Target, a Tc1-like transposase DDE domain-containing protein from Actinomycetes: MNTRAWIVFLDESGVSLLPQVRRAYAPRGRTPHLRHRLNWKRASMAAALGYHATDPDRGPRLCFHLKPGSYDTAALIDVLEQVKVFYPGEPVILVWDGLSAHWSRAMRAWVAEQGWLTLERLPAYAPELNPVELLWSSLKKRELANPAGDHLADVADATEQGIHRINHHQHLPWSYLAHTGLTIHPPHPPNLRKDQ

Starting nanobody: QVQLVESGGGLVQPGGSLRLSCAASGFTLYDSLTYWVRQAPGKGPEWLSHMQSNGDSTKYTDSVKGRFTISRDNAKNTLYLQMNSLKPDDTAVYYCVALPFTPGIRQYWGQGTQVTVSS

Co-folded model of the target and the binder:
């Protein structure tokens, strides 16, 4: 229905496919070929945490994307097409930082054609206002703490476990928002909840 | 010290116009996510309109598109909703909402202003 605007925070994070090199202590005379397998590939994640603009009883929603390499404007547009499908028929106010790919000429041209989407820029002095940063900390401390594999599929499996954990514990996205110091819903706005 | 105060509501005949104002104090609207919401009798809250914080773009829900216009005066720290071609279905309490992008500052709702469209 036309009452369904969402405030969606989006951020990207890099993921190394390799732990720190431990073979720097390799015994003399041994070729440390295991370091080559551990050291040269990267993936990037994008996450969009959505909070309903008017109804706190509508729980948070998490949309996630993983790709090899890094995000440019074209790749970010692909992420936003996924967000569009994730919020069908609903206006989205997307909040992200001032990175050049987020505000490029191509991005602004594409967004101008999206009747459902408005971009908002987080201030440069306050990157900690994005609750997705806390989601990254949670994933990197738990499911991604020590990825052993050298394939994107290993990272994908670990992040899927982490996303499942977060989706199973709906208090976590609210906790991430609370840690930023932002509060999207007061405890009870005047007169808006009298029928509930 | 933080406050949003709506004004400009009232009784108007169908086809009439009203301009709602939302004066903010204790924070600045241009560093905030701001929008208008209404709640009609017996219905849930309805998001109406949002203005991009830099002022470059506006969005509207379908039911008010073409009739309502959101605007902002940064010097007066005031958000506006110009409502034209009003219909009985527009009868509701209208609220402005702001979320300042400042740590420790919560989302704020005004107390609302009643709009009644009736012949």
């Amino acid at each position: 229905m036309n009452t369904r605007a969402w405030i969606v925070f989006l951020d990207e994070s890099g993921v190394s496919l390799l732990p720190q090199v431990r073979r720097a202590y390799a015994p003399r005379g041994r070729t440390p070929h295991l370091r080559h397998r551990l050291n040269w590939k990267r993936a990037s994640m994008a996450a969009a945490l959505g909070y309903h603009a008017t109804d706190p009883d509508r729980g948070p929603r998490l949309c996630f994307h993983l790709k090899p390499g890094s995000y440019d404007t074209a790749a970010l547009i692909d992420v936003l097409e996924q967000v569009k499908v994730f919020y069908p028929g609903e206006p989205v106010i997307l909040v992200w930082d001032g990175l050049s790919a987020h505000w490029s000429r191509a991005m602004r041209a594409w967004v101008a054609e999206q009747g459902w989407l408005t971009l908002e820029r987080l201030p440069a002095y306050a990157p900690e206002l994005n609750p997705v940063e806390l989601l990254w900390s949670s994933l990197k401390k738990r499911e991604l703490a020590n990825p052993a594999g050298d394939h994107l599929a290993d990272v994908a499996d670990a992040t899927e476990q982490g996303i499942h954990r977060i989706n199973h514990h709906q208090h976590l996205p609210w906790s991430y928002l609370a840690h930023t110091g932002l509060t999207i819903h007061p405890p009870h706005p005047p007169n808006l909840r009298k029928d509930q | 010290q933080v406050q949003l105060v709506e004004s400009g509501g009232g009784l108007v005949q169908p086809g009439g116009s009203l301009r709602l104002s939302c004066a903010a104090s204790g924070f600045t609207l241009y560093d905030s996510l701001t929008y208008w919401v209404r709640q009609a009798p017996g219905k849930g809250p309805e998001w109406l309109s949002h203005m991009q914080s830099n002022g470059d773009s506006t969005k509207y829900t379908d039911s008010v598109k073409g009739r309502f216009t959101i605007s902002r005066d940064n010097a007066k720290n005031t958000l506006y909703l110009q409502m034209n071609s009003l219909k009985p279905d527009d009868t509701a309490v209208y609220y402005c909402v702001a979320l300042p992008f400042t740590p420790g500052i919560r989302q704020y709702w005004g107390q609302g202003t009643q709009v009644t469209v009736s012949s």

The site spans the target's strand residues I7, F9, V92, I93, V95 and L117–R121, with neighbouring loops around A53, P123 and G181–H185. Numbering runs sequentially along each chain and follows no antibody scheme. All structures here are predicted, and the outcomes are computed from them rather than measured. Swapped residues belong to the binder, and the residues they touch to the target. The best design so far is called the incumbent.

Trial 1 makes N54→R + F101→W. In CDR2, N54 has no lasting contact; in CDR3, F101 rests on V95, L122 and P123. The modelled interface improves, and both swaps are kept. W101 additionally reaches F9 and L129 and hydrogen-bonds to E120 and, through its backbone, Y125, while R54 stays free. The larger indole probably fills this hydrophobic patch better, though its effect is not isolated.

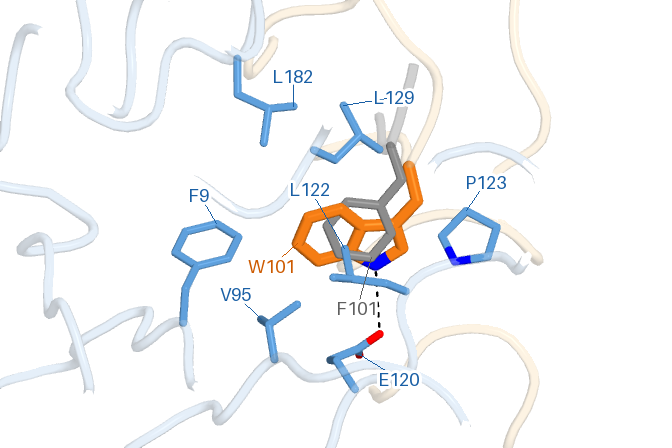
F101→W among target F9, V95, E120, L122 and P123, with the old side chain gray, the new one orange and the target blue. Dashes in these pictures mark polar contacts in a single prediction; some don't hold up in repeat predictions, and the text doesn't count them.

Trial 2 is Q107→Y. This CDR3 glutamine pairs backbones with T183, lies against I184 and hydrogen-bonds to its backbone. Predicted affinity falls sharply, with no reliable pose. A rigid ring may be unable to reproduce the amide's bonding.

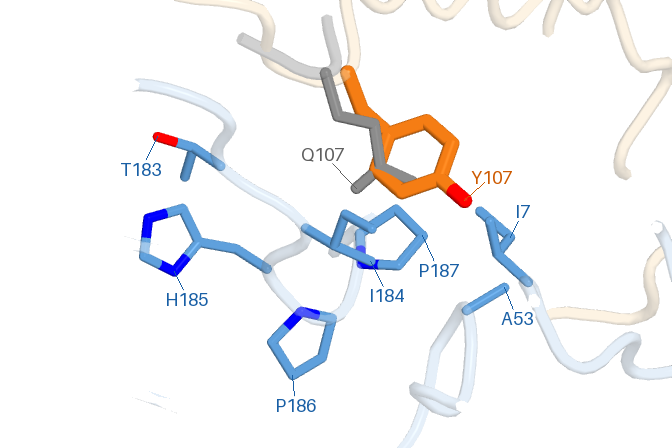
Q107→Y near target T183, I184 and H185.

Trial 3 combines S53→A + R106→K + Q107→L. In CDR2, S53 bonds to E120 through both hydroxyl and backbone; R106 grazes T183 and P187, and Q107 holds T183 and I184. The variant scores far below the incumbent and cannot be placed with confidence. Removing the hydroxyl and the amide is a plausible cause, but the blame cannot be divided.

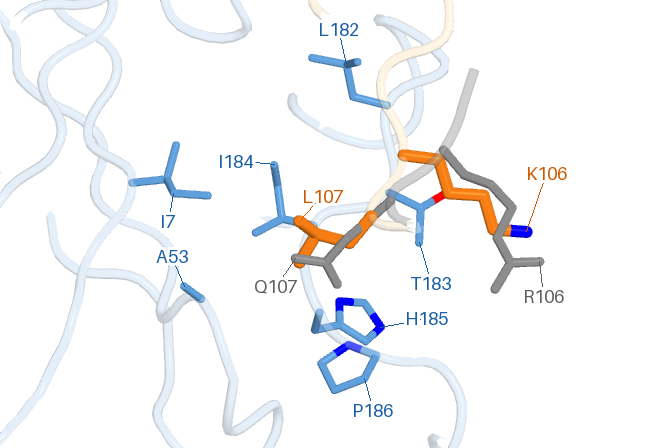
Q107→L + R106→K overlaid on the earlier pose, beside target L182–P186.

Trial 4, G104→R, replaces a CDR3 glycine that only brushes G181. The modelled interface deteriorates. Arginine gains nothing, while binder L33 leaves target I7 and binder P103 leaves target A126, suggesting an unrewarded shift in the loops.

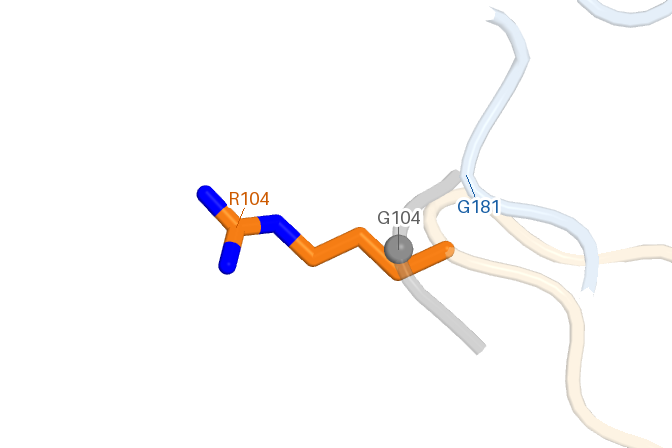
G104→R beside target G181.

Trial 5 tests S53→K, at the serine bonded to E120. The swap is expected to reduce affinity greatly, and no dependable pose emerges. Opposite charge apparently cannot substitute for a short, well-placed hydroxyl.

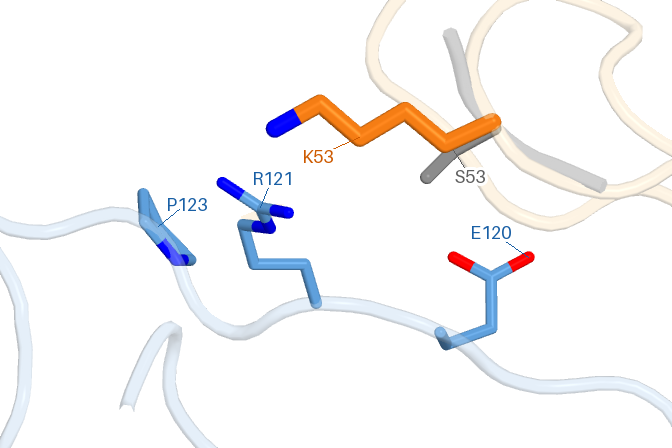
S53→K superimposed on the earlier pose, near target E120, R121 and P123.

Trial 6 makes K59→R + P103→A + Q107→V. K59 in CDR2 touches G115, P103 touches A126, and Q107 holds T183 and I184. Predicted affinity falls steeply, and the placement is uncertain. Loss of the glutamine is again a suspect, although the other swaps may contribute.

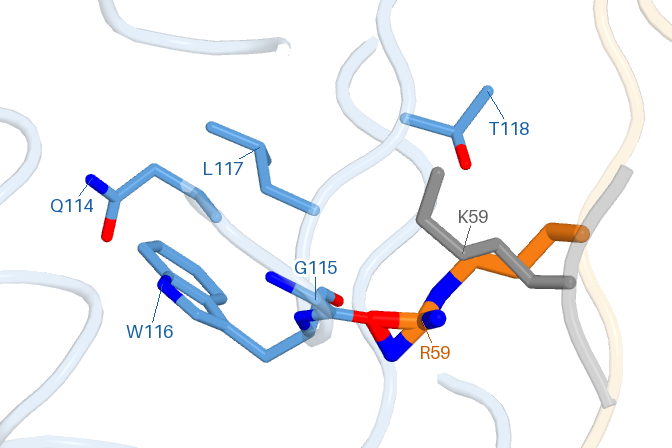
K59→R alongside target Q114–T118.

In trial 7, S53→Y again replaces the hydroxyl partner of E120. The design scores far below the incumbent, without a trustworthy pose. Tyrosine has a hydroxyl too, but presumably holds it too far out.

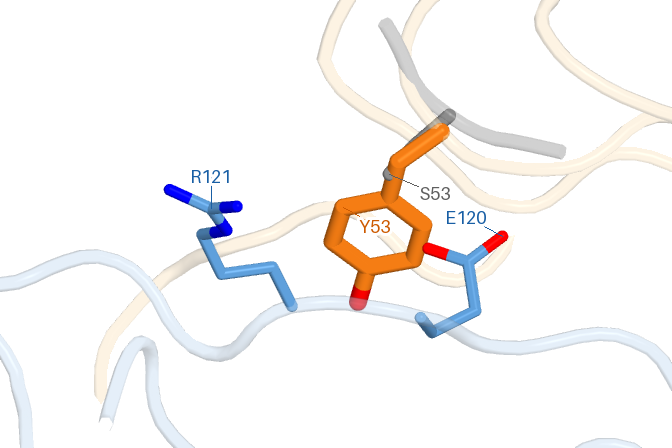
S53→Y overlaid on the earlier pose, near target E120 and R121.

Trial 8 is K59→L, where lysine touches only G115. Predicted affinity rises, and the swap is carried forward. Leucine settles against W116 and L117, a surface that likely suits a compact nonpolar group better than a charge. The gain comes despite binder P45 and Y95 losing their contacts with target T54 and P190.

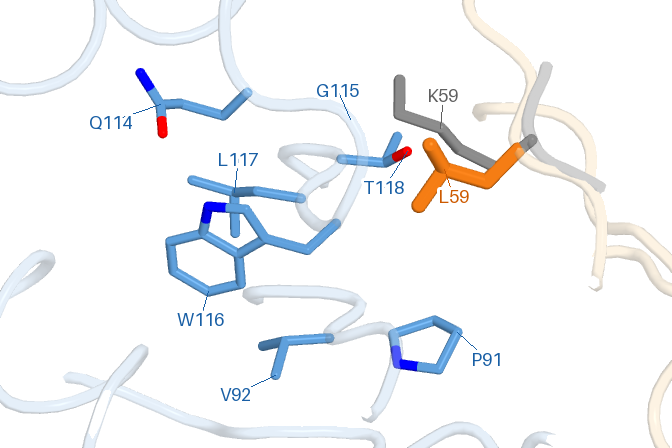
K59→L near target P91, G115, W116 and L117.

Trial 9, I105→L, alters a CDR3 residue that skims G181. The modelled interface improves, so leucine stays. It lightly touches L182 as well, while binder Q39 and W109 gain target L192, and binder Y95 bonds to the backbone of target N191. With so little direct contact, the benefit may be indirect.

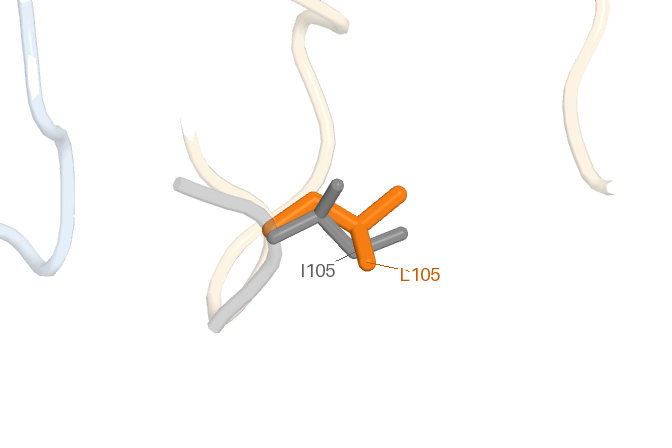
I105→L, with no target residue near enough to draw.

Trial 10 makes L59→K + W101→F. L59 now lies on P91, W116 and L117; W101 covers F9, V95, L122, P123, L129 and L182 and bonds to E120. The variant scores far below the incumbent. Phenylalanine keeps only V95 and P123, and lysine returns to G115, adding a bond to the L117 backbone. That bond seems poor compensation for the hydrophobic packing lost at both positions.

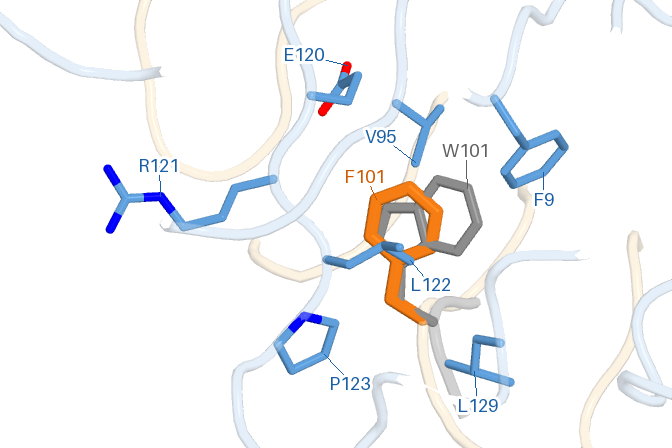
W101→F among target F9, V95, E120, L122, P123 and L129.

Trial 11 tries S53→R, at the serine still bonded to E120. Predicted affinity falls sharply. The backbone bond survives, but the side-chain bond disappears, as does the one from binder W101 to E120. As with lysine and tyrosine, a long side chain seems to fit poorly here.

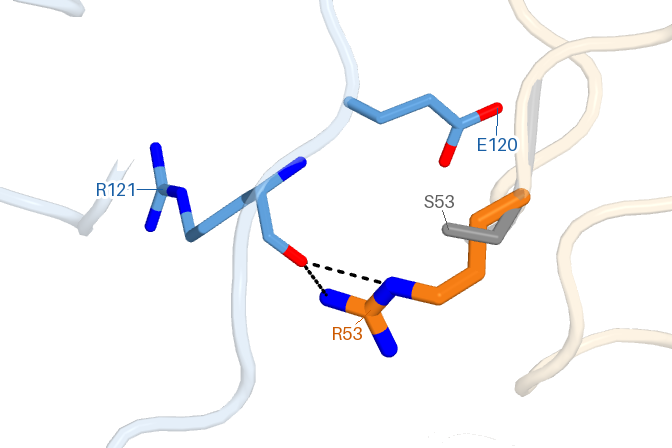
S53→R beside target E120 and R121.

Trial 12 combines L33→F + T102→E + G104→S. L33 in CDR1 contacts I7, I93 and E120, while T102 and G104 graze L129 and G181, respectively. The modelled interface deteriorates markedly. F33 keeps the same partners, E102 stays near L129, and S104 loses touch; binder Y35 also loses its bond to the backbone of target A53. Extra bulk or a charge beside leucine could be responsible, but neither is tested alone.

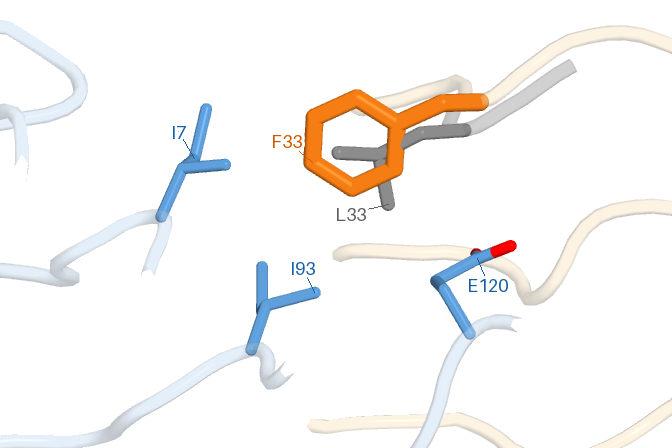
L33→F against target I7, I93 and E120.

Trial 13 pairs L59→M + G104→Y, changing the leucine on P91, W116 and L117 and the glycine near G181. The pair is expected to reduce affinity. Methionine preserves leucine's contacts, tyrosine finds no stable partner, and the binder framework releases target N191 and L192. The local contacts do not identify a cause.

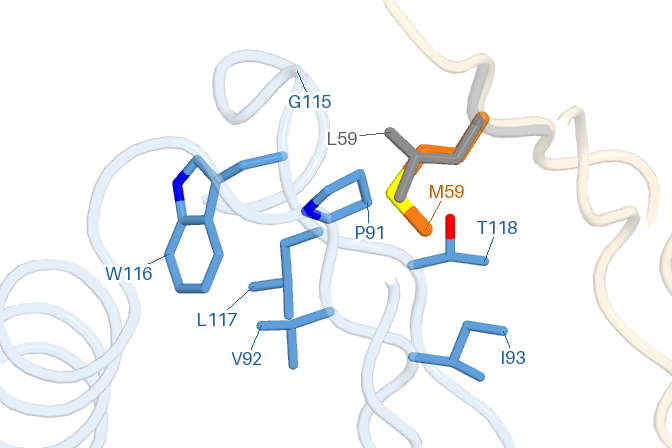
L59→M near target P91, W116 and L117.

Trial 14 makes M51→N + L99→Y. M51 in CDR2 scarcely meets E120, and L99 in CDR3 brushes L182–I184. The design scores far below the incumbent, with no credible pose. Such light contacts explain little; these residues may support the binder's own loops.

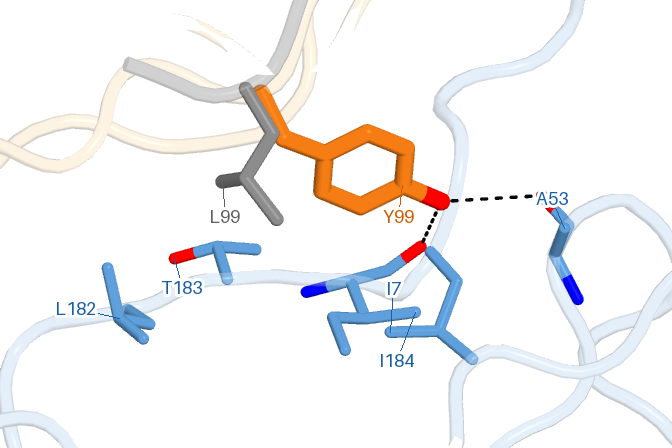
L99→Y near target I7, A53 and L182–I184.

Trial 15 makes P103→N + G104→K + R106→K in CDR3. P103 rests on A126 and L129, while G104 and R106 graze G181 and T183, respectively. Predicted affinity rises, and all three swaps are retained. N103 lets go and K106 remains peripheral, but K104 lies along L129, G181 and L182 and pairs backbones with T183. Binder L105 also closes on target L182, although binder L33 leaves target I7 and I93. Since arginine alone at 104 scored below glycine, positive charge is an unlikely explanation; removing proline may let the loop resettle, but no swap is isolated.

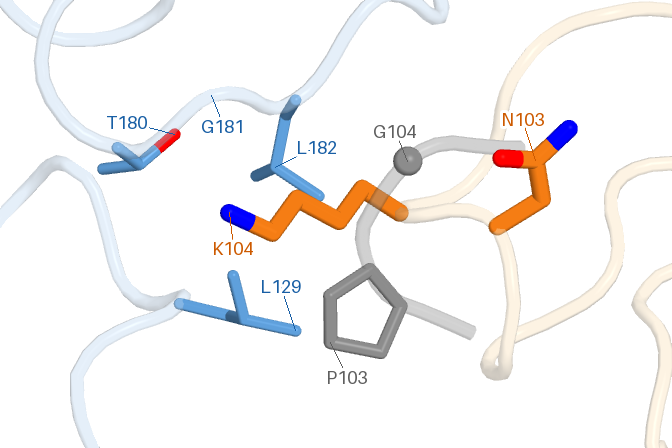
G104→K + P103→N near target L129 and T180–L182, with the old binder laid onto the new pose.

Trial 16 is Y35→N, at a CDR1 tyrosine resting on A53. The modelled interface deteriorates. Asparagine merely brushes I93 and is probably too short to fill the ring's space.

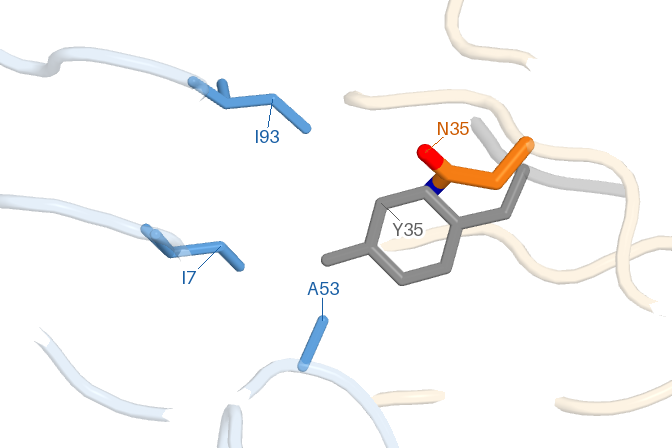
Y35→N near target I7, A53 and I93.

Trial 17 combines R54→N + L59→S + L105→E. R54 skims P123, L59 covers W116–T118, and L105 sits on L182. Predicted affinity falls steeply, and no pose is convincing. Making both leucines polar probably sacrifices hydrophobic packing, though the individual effects are unresolved.

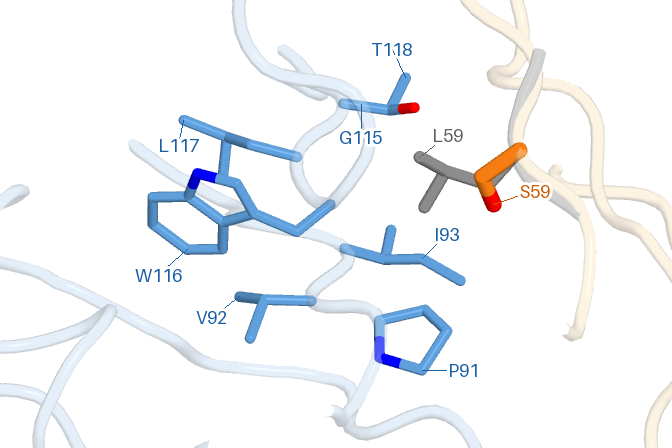
L59→S superimposed on the earlier pose, near target P91 and W116–T118.

The best design is that of trial 15, carrying N54→R + K59→L + F101→W + P103→N + G104→K + I105→L + R106→K. It scores far above the start, with a confidently predicted interface.

Final nanobody: QVQLVESGGGLVQPGGSLRLSCAASGFTLYDSLTYWVRQAPGKGPEWLSHMQSRGDSTLYTDSVKGRFTISRDNAKNTLYLQMNSLKPDDTAVYYCVALPWTNKLKQYWGQGTQVTVSS

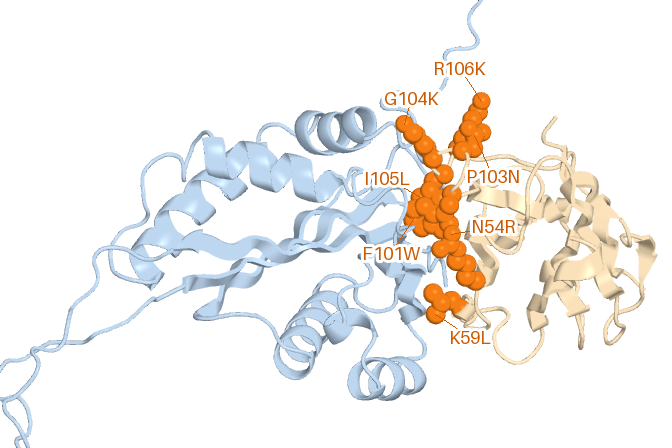
The final complex, with the target pale blue, the binder pale orange and side chains that differ from the start as orange spheres.

The predictions favor a binder that makes precise hydrogen bonds to the target's L119–E120 strand and covers the hydrophobic patches around it. Binder H50 and S53 bond to target E120, and binder Q52 to the target L119 backbone; position 53 favors serine over every longer side chain tried. Binder position 59 favors leucine against target W116–T118, and 35 favors tyrosine on target A53. Tryptophan at binder position 101 appears to suit target V95, L122 and P123. Along target G181–T183, the preferred CDR3 has leucine at 105 and lysine at 104, the latter supported only together with N103 and K106. Binder Q107, which ends up bonded to the backbone of target A53, is best retained. The predictions argue against bulk at 53, aromatic or aliphatic replacements at 107, shrinking 35 or 101, and polar side chains at 59 or 105, though several of these warnings rest on combined swaps.